# Side-chain replacements in a minibinder for a Chryseobacterium DUF4905 protein

The surface covered by the binder consisted of an exposed β-strand, aromatic side chains on nearby strands, and a rim of loops and charged residues. It belonged to a DUF4905 domain-containing protein from Chryseobacterium, and the binder was a 71-residue miniprotein. All structures and effects on binding were predicted by computer rather than measured.

Target sequence: MTQAEILNMIDDELLMEDITTELNEQKIIWRDHLGIENSINIHQTAVNNDGTIAWWQYNELGKEQVRIKLKEKTVITWKPPITSLEQTLFRDGLLYFYENYLIIKYKDKHYQRLFIFNIKTFETEEIIINALTIQVKIAGNELFVAGLYSDEEFIKITMHPNRLERENIDEEYLNKRNIKFD

Starting binder: MSESDLNPEEKKELEELEELMEEYVEASGQDVTLKPFIEIRENYVTVGVELERKREDGKSYPIIIERILKR

Predicted complex (target, then binder):
């Protein structure tokens, strides 16, 4: 999505002042109602088929959060459950949508983790595996998770309309299903 | 801040959020605590509900739903 498309979707909800777009067009920067500078990296956004937008938002005080615009000035905010803020500016923080499931990739200390959130039911699931970096693949309604350069821990999440089904699987299962992480 | 500091429109907005969250809790069957909050500033009011989920490790995943209203 472009900066203009993102701004058009969220502008009224954030009480944005002094909006600045970078010449490289990678960020949206503004001051909030407290005078604190906030930013969005355009590559850390997601939109579902219903047009609901979610984004990582950073501020100059080092806070990071995921925000989701619902209708009528309503915003959902999720803050990463991290124990150290010294690595809070995680530029690899990513968002994926599958229908109403928002999949949030974040970092706690040195470890990448996933948080899954249904924006309609508020059902949640957290995925923690023993790896510094995780790989993610969505195929249909199935989410596959593995550690980078790991052959020990593989997880499948089936995203049913109103519930998540978690299974431990192995590399043989992935090979039989022809699942490739990229 | 208390609910008595809100105007009628702001009270309605908070009540709508609370009802939405109560419907979620009832439908999900999950053990979730609802914590309403209000923040009043010179030019705006924020009303919202925080959902607090308890984990086995003692950490929580607060999900906040909020509305920001001009005054």
């Amino acid at each position: 999505m472009t900066q203009a498309e993102i701004l058009n979707m969220i502008d009224d909800e954030l009480l944005m002042e002094d909006i600045t777009t970078e010449l490289n067009e990678q960020k949206i920067i503004w001051r909030d109602h407290l005078g604190i500078e906030n930013s969005i990296n355009i590559h850390q956004t997601a939109v579902n088929n219903d047009g609901t937008i979610a984004w990582w938002q950073y501020n100059e005080l080092g806070k990071e959060q995921v925000r989701i615009k619902l209708k009528e000035k309503t915003v959902i905010t999720w803050k990463p459950p991290i124990t150290s803020l010294e690595q809070t500016l995680f530029r690899d923080g990513l968002l994926y949508f599958y229908e109403n499931y928002l999949i949030i990739k974040y970092k706690d200390k040195h470890y990448q983790r996933l948080f899954i959130f249904n924006i309609k039911t508020f059902e949640t699931e957290e995925i923690i595996i023993n790896a510094l970096t995780i790989q993610v693949k969505i195929a249909g309604n199935e989410l596959f998770v593995a550690g980078l350069y790991s052959d020990e821990e593989f997880i499948k999440i089936t995203m049913h309309p109103n519930r998540l089904e978690r299974e431990n699987i192995d590399e043989e299962y992935l090979n039989k299903r022809n699942i490739k992480f990229d | 801040m208390s609910e008595s500091d809100l105007n009628p429109e702001e009270k309605k907005e908070l009540e709508e959020l609370e009802e939405l969250m109560e419907e979620y809790v009832e439908a999900s069957g999950q053990d979730v605590t609802l914590k309403p909050f209000i923040e009043i500033r010179e030019n705006y009011v924020t009303v919202g509900v925080e959902l607090e989920r308890k984990r086995e490790d003692g950490k929580s995943y607060p999900i906040i739903i909020e509305r920001i209203l001009k005054r």

In the starting model, binder strand 3 paired with the target backbone at V75 and T77, while helix 1 and strand 2 met target F122. Each mutant was made from, and compared with, the best design so far, called the incumbent. Residues belong to the binder unless marked as the target's.

## E13V and I68T

Two replacements came together: E13 in helix 1 had formed a salt bridge with target K73, and I68 in strand 3 had rested against target L15. The pair was expected to help, and the mutant became the incumbent.

V13 made no lasting target contact, whereas T68 reached target L14 and L15. Elsewhere, Y61 gained a hydrogen bond to target T124, and P62 met target W78. The salt bridge thus seemed dispensable, although neither replacement could be credited alone.

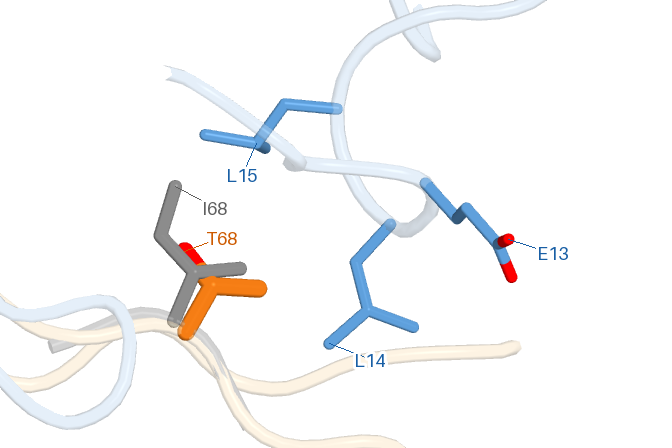
I68T beside target E13, L14 and L15, with the old side chain gray, the new one orange and target residues blue. The close-ups each come from a single predicted structure, whose polar contacts are dashed; the discussion ignores those that don't recur across predictions.

## I63Y and I64Y

In strand 3, I63 lay against target F117 and F122, while I64 shared a backbone hydrogen bond with target T77 and touched target K79. Replacing both with tyrosine was expected to hurt severely.

The mutant could not be placed reliably on the target, so its contacts were unknown. Two large rings may have crowded the paired strands.

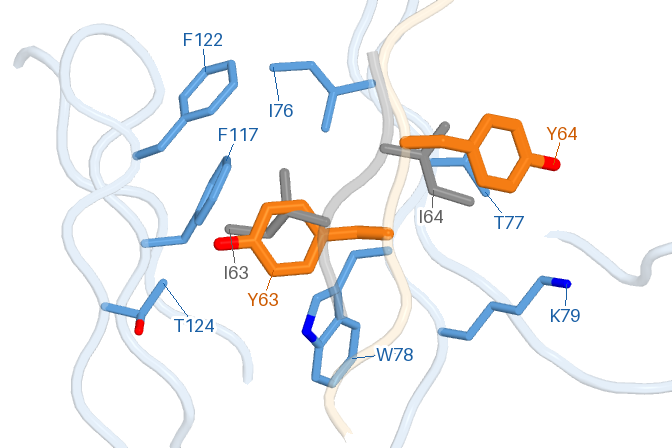
I63Y and I64Y with target I76, T77, W78, K79, F117, F122 and T124.

## R41N

Loop residue R41, which only grazed target L34, became asparagine. This replacement was expected to hurt.

N41 settled against target L34, but P62 lost its backbone hydrogen bond to target K79 and its contacts with target W78 and F115. A closer fit in the loop may have come at the expense of strand 3.

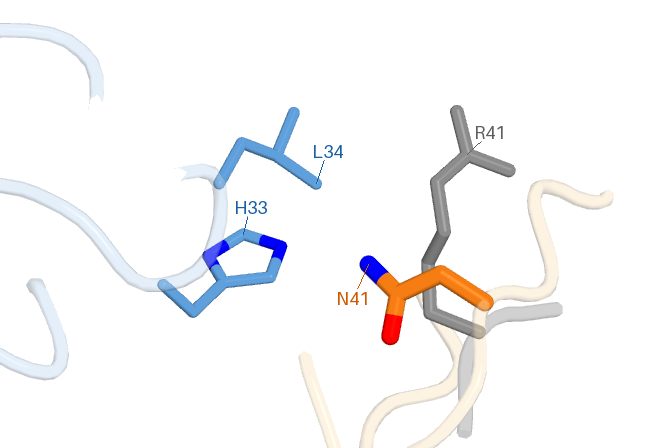
R41N near target H33 and L34.

## L51K

Lysine replaced L51, a strand 2 residue in marginal contact with target F122. The prediction was that it would hurt.

K51 lay against target F122 and hydrogen-bonded to its backbone. However, the bonds from Y44 to target H33 and from P62 to target K79 disappeared. These losses, perhaps with the cost of partly burying a charge, probably outweighed the gain.

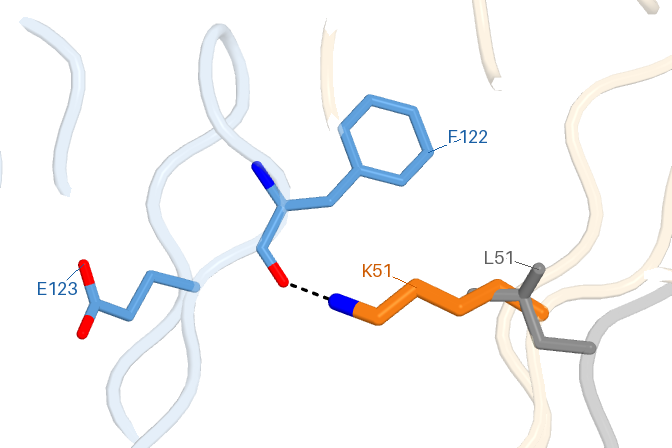
L51K beside target F122 and E123.

## Y61I

Y61 in strand 3 touched target T124 and formed a hydrogen bond with it. An isoleucine here was expected to hurt.

I61 contacted target P81 and F115 instead, and neighboring P62 lost its hold on target W78, K79 and F115. Isoleucine has neither a ring nor a hydroxyl group, and its nonpolar contacts apparently could not make up for the disturbed end of the strand.

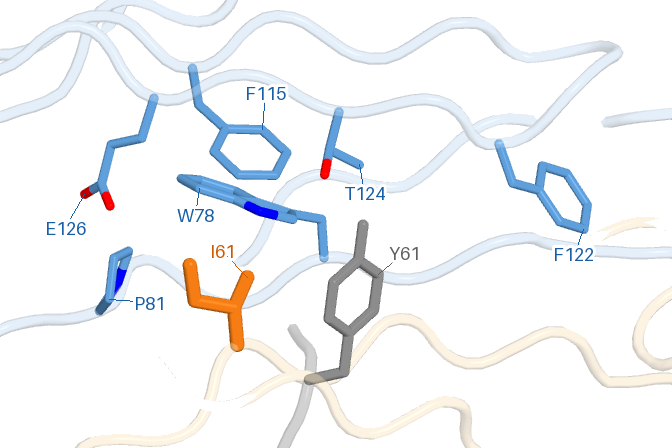
Y61I among target W78, P81, F115, F122, T124 and E126.

## Y61Q and E66M

This mutant exchanged Y61, the partner of target T124, for glutamine and E66 for methionine. E66 had made a salt bridge with target R67, a hydrogen bond with target T77, and both packing and backbone contacts with target V75. Together, the replacements were expected to hurt.

Q61 touched target W78, P81 and T124 and bonded to the backbone of target K79, while P62 lost its own bond there. M66 kept only the backbone bond to target V75. Either the lost polar contacts or the rearrangement around position 61 could have been responsible.

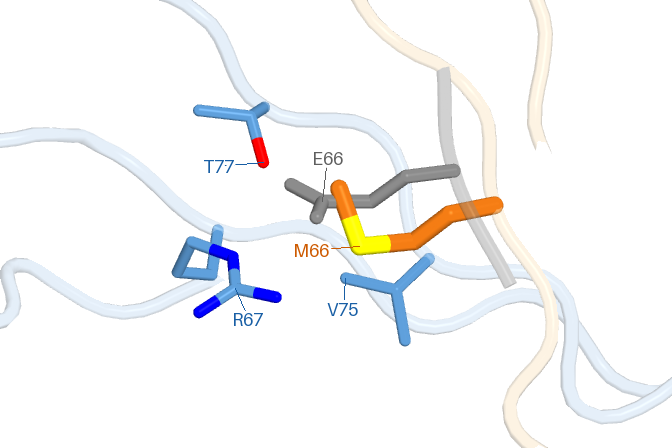
E66M with target R67, V75 and T77.

## P62Q

Glutamine took the place of P62, which sat against target W78 and F115 and shared a backbone hydrogen bond with target K79. The change was expected to help greatly, and it joined E13V and I68T in the incumbent.

Q62 kept the backbone bond and lay alongside target K79. Proline lacks an amide hydrogen and restricts backbone geometry, so its removal plausibly allowed a more regular strand. The contacts alone did not explain so large a gain: Y24 acquired a hydrogen bond to the backbone of target F122, but E66 lost its links to target R67 and T77.

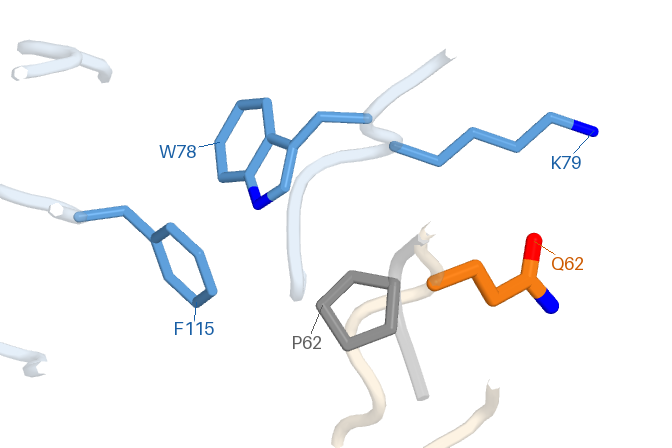
P62Q beside target W78, K79 and F115.

## M21K

M21 in helix 1 leaned on target F122. Its replacement by lysine was expected to hurt.

K21 found no stable partner on the target, and Y24 lost its hydrogen bond to target F122. Although the side chains are similar in length, charged lysine probably favored solvent over the ring that methionine had covered.

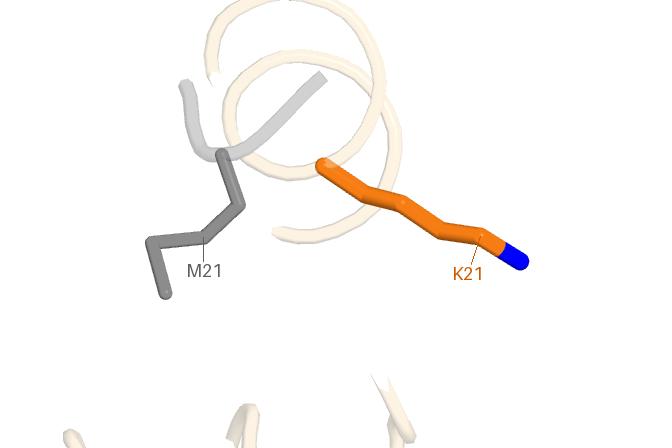
M21K, with the old binder laid onto the new pose and no target residue close enough to be drawn.

## M21N and Q62H

Here asparagine replaced M21 next to target F122, and histidine replaced Q62 next to target K79. This combination was expected to hurt.

H62 preserved both the backbone bond and the packing with target K79, but N21 had no persistent contact, and I65 parted from target T74. By analogy with M21K, losing methionine was the likelier cause, though histidine was not tested separately.

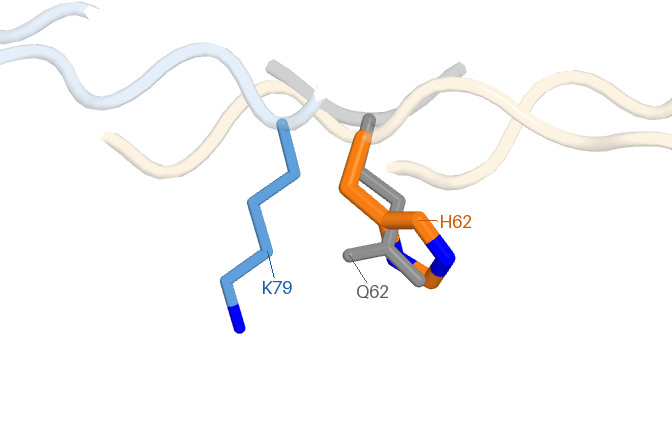
Q62H next to target K79.

## I63Y and I65V

I63, then touching target F122, became tyrosine, and I65, which lay against target T74, I76 and F122, became valine. The two were expected to hurt badly.

Y63 reached target F115 and F117, V65 retained only target F122, and Q62 lost its backbone bond to target K79. Both mutants containing I63Y fared very poorly, suggesting that a ring here strained the strand pairing. Each carried a second replacement, however, so the blame remained uncertain.

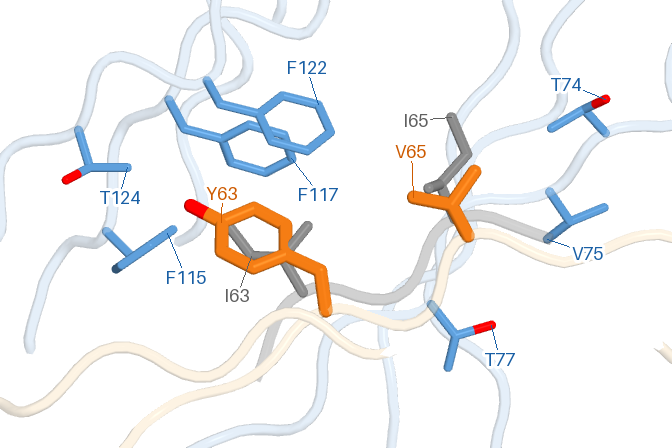
I63Y and I65V with target T74, V75, T77, F115, F117, F122 and T124.

## Y24V

Y24 in helix 1 contacted target F122 and hydrogen-bonded to its backbone. Shortening it to valine was expected to help, and this replacement was carried forward.

The binder shifted on the target. V24 still touched target F122, now joined by A27 and L51, while M21 lost that contact. R53 also gained a hydrogen bond to the backbone of target T121. The smaller side chain probably let the helix and strand 2 close more snugly around the target's ring.

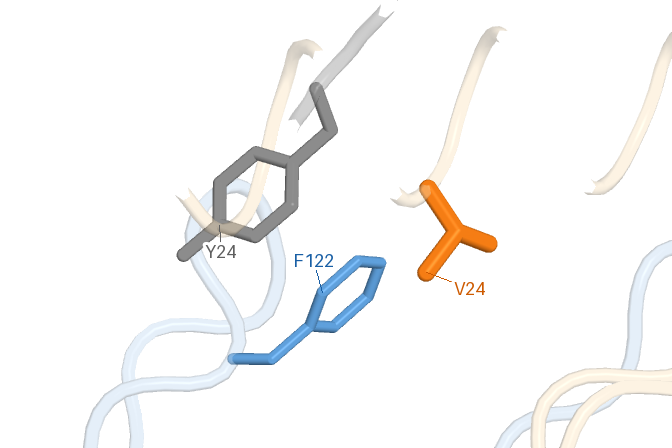
Y24V beside target F122, with the old binder laid onto the new pose.

## Y61H and E66L

In the new incumbent, Y61 rested on target P81, F115 and T124, and E66 both touched target V75 and paired with its backbone. Histidine at 61 with leucine at 66 was expected to hurt considerably.

H61 contacted target W78, P81 and T124 and bonded to the backbone of target K79, while L66 kept only its backbone bond. The binder moved, breaking the links from R53, R55 and K59 to target F122, T124 and E126, respectively. That wider disruption may explain the penalty, which could not be assigned to either replacement.

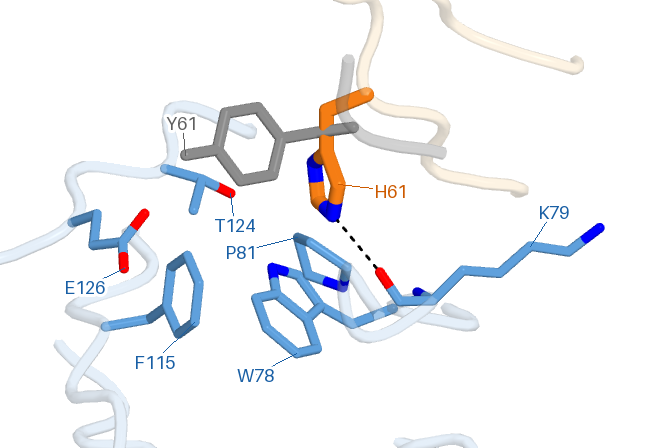
Y61H among target W78, K79, P81, F115, T124 and E126.

## K59R and R67K

Two basic residues in strand 3 traded identities. K59 had formed a salt bridge with target E126, and binder R67 had touched and hydrogen-bonded to target T74. The exchange was expected to make little difference, and the incumbent stayed.

R59 preserved the salt bridge and also reached target I128, whereas K67 remained against target T74 without the hydrogen bond. Both replacements may have been neutral, or a small gain may have offset a small loss.

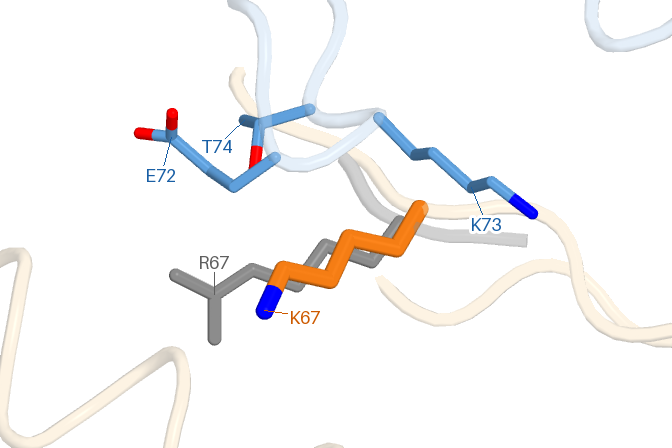
Binder replacement R67K near target E72, K73 and T74.

## A27Y

Tyrosine replaced A27, whose methyl group in helix 1 met target F122. It was expected to hurt a great deal.

Y27 contacted target F122 and E123, but the binder changed position, separating L51 from target F122, R53 from the backbone of target T121, and R41 from target H33. The ring probably acted as a wedge where alanine had allowed a close approach.

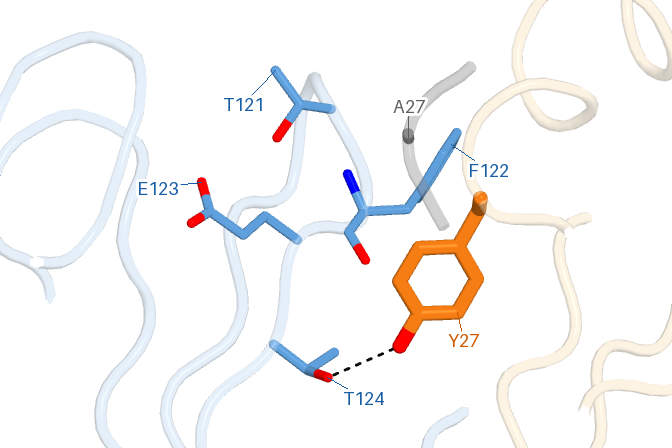
A27Y with target T121, F122, E123 and T124, the old binder laid onto the new pose.

## R41I

R41, which now lay against target H33, was changed to isoleucine. Relative to the incumbent, this was expected to hurt.

I41 kept that contact, yet M21 displaced A27 and L51 at target F122, and R53 lost its bond to target T121. As with R41N, the losses lay elsewhere in the interface. Arginine may have helped set the binder's orientation, but the local contacts did not show how.

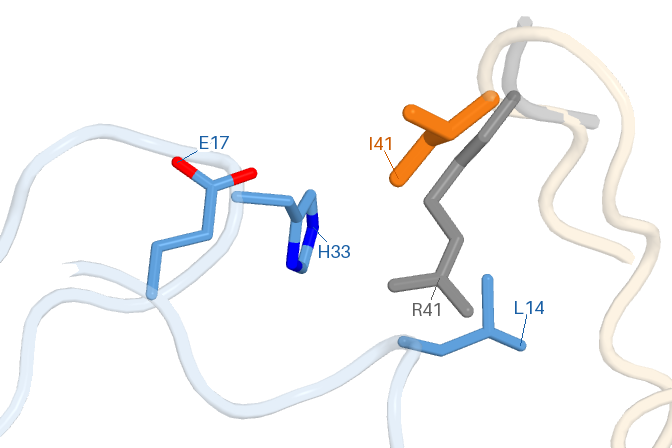
R41I near target L14, E17 and H33.

## The design with E13V, Y24V, P62Q and I68T

The best design overall was the incumbent established by Y24V. With four replacements, it was predicted to bind far better than the start, and its interface was modelled with confidence.

Final binder: MSESDLNPEEKKVLEELEELMEEVVEASGQDVTLKPFIEIRENYVTVGVELERKREDGKSYQIIIERTLKR

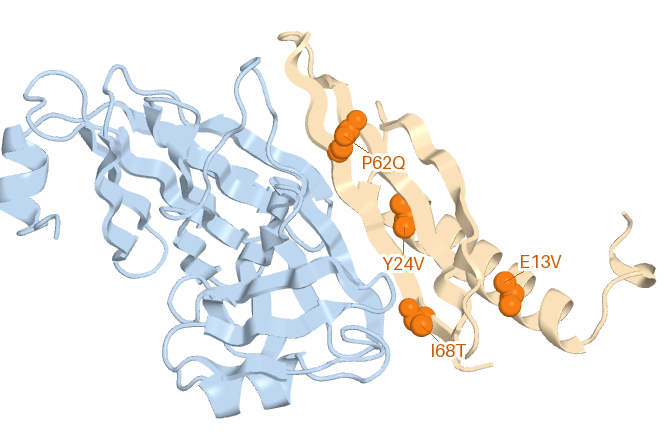
The final complex, with the target pale blue, the binder pale orange and side chains that differ from the start as orange spheres.

The predictions favored a binder that extended the target's sheet, with backbone hydrogen bonds from Q62, I64 and E66 to target K79, T77 and V75. Glutamine served much better than proline at 62. Isoleucines at 63 and 65 covered target F117 and F122, and mutants that put tyrosine at 63 along with a nearby change fared very poorly.

Around target F122, the models preferred compact nonpolar side chains: valine at 24, alanine at 27 and leucine at 51. Tyrosine at 24 or 27 and lysine at 51 were disfavored, as was lysine at 21 while that position faced the ring. Position 61 did best with tyrosine, spanning target P81, F115 and T124.

At the rim, the favored design used R53 and R55 to hydrogen-bond to the target backbone, a positive residue at 59 opposite target E126, and arginine at 41 rather than asparagine or isoleucine. It also kept glutamate at 66, although that residue was only ever replaced together with Y61. Above all, the predictions argued against buying a local contact at the cost of the strand pairing or the close fit around target F122.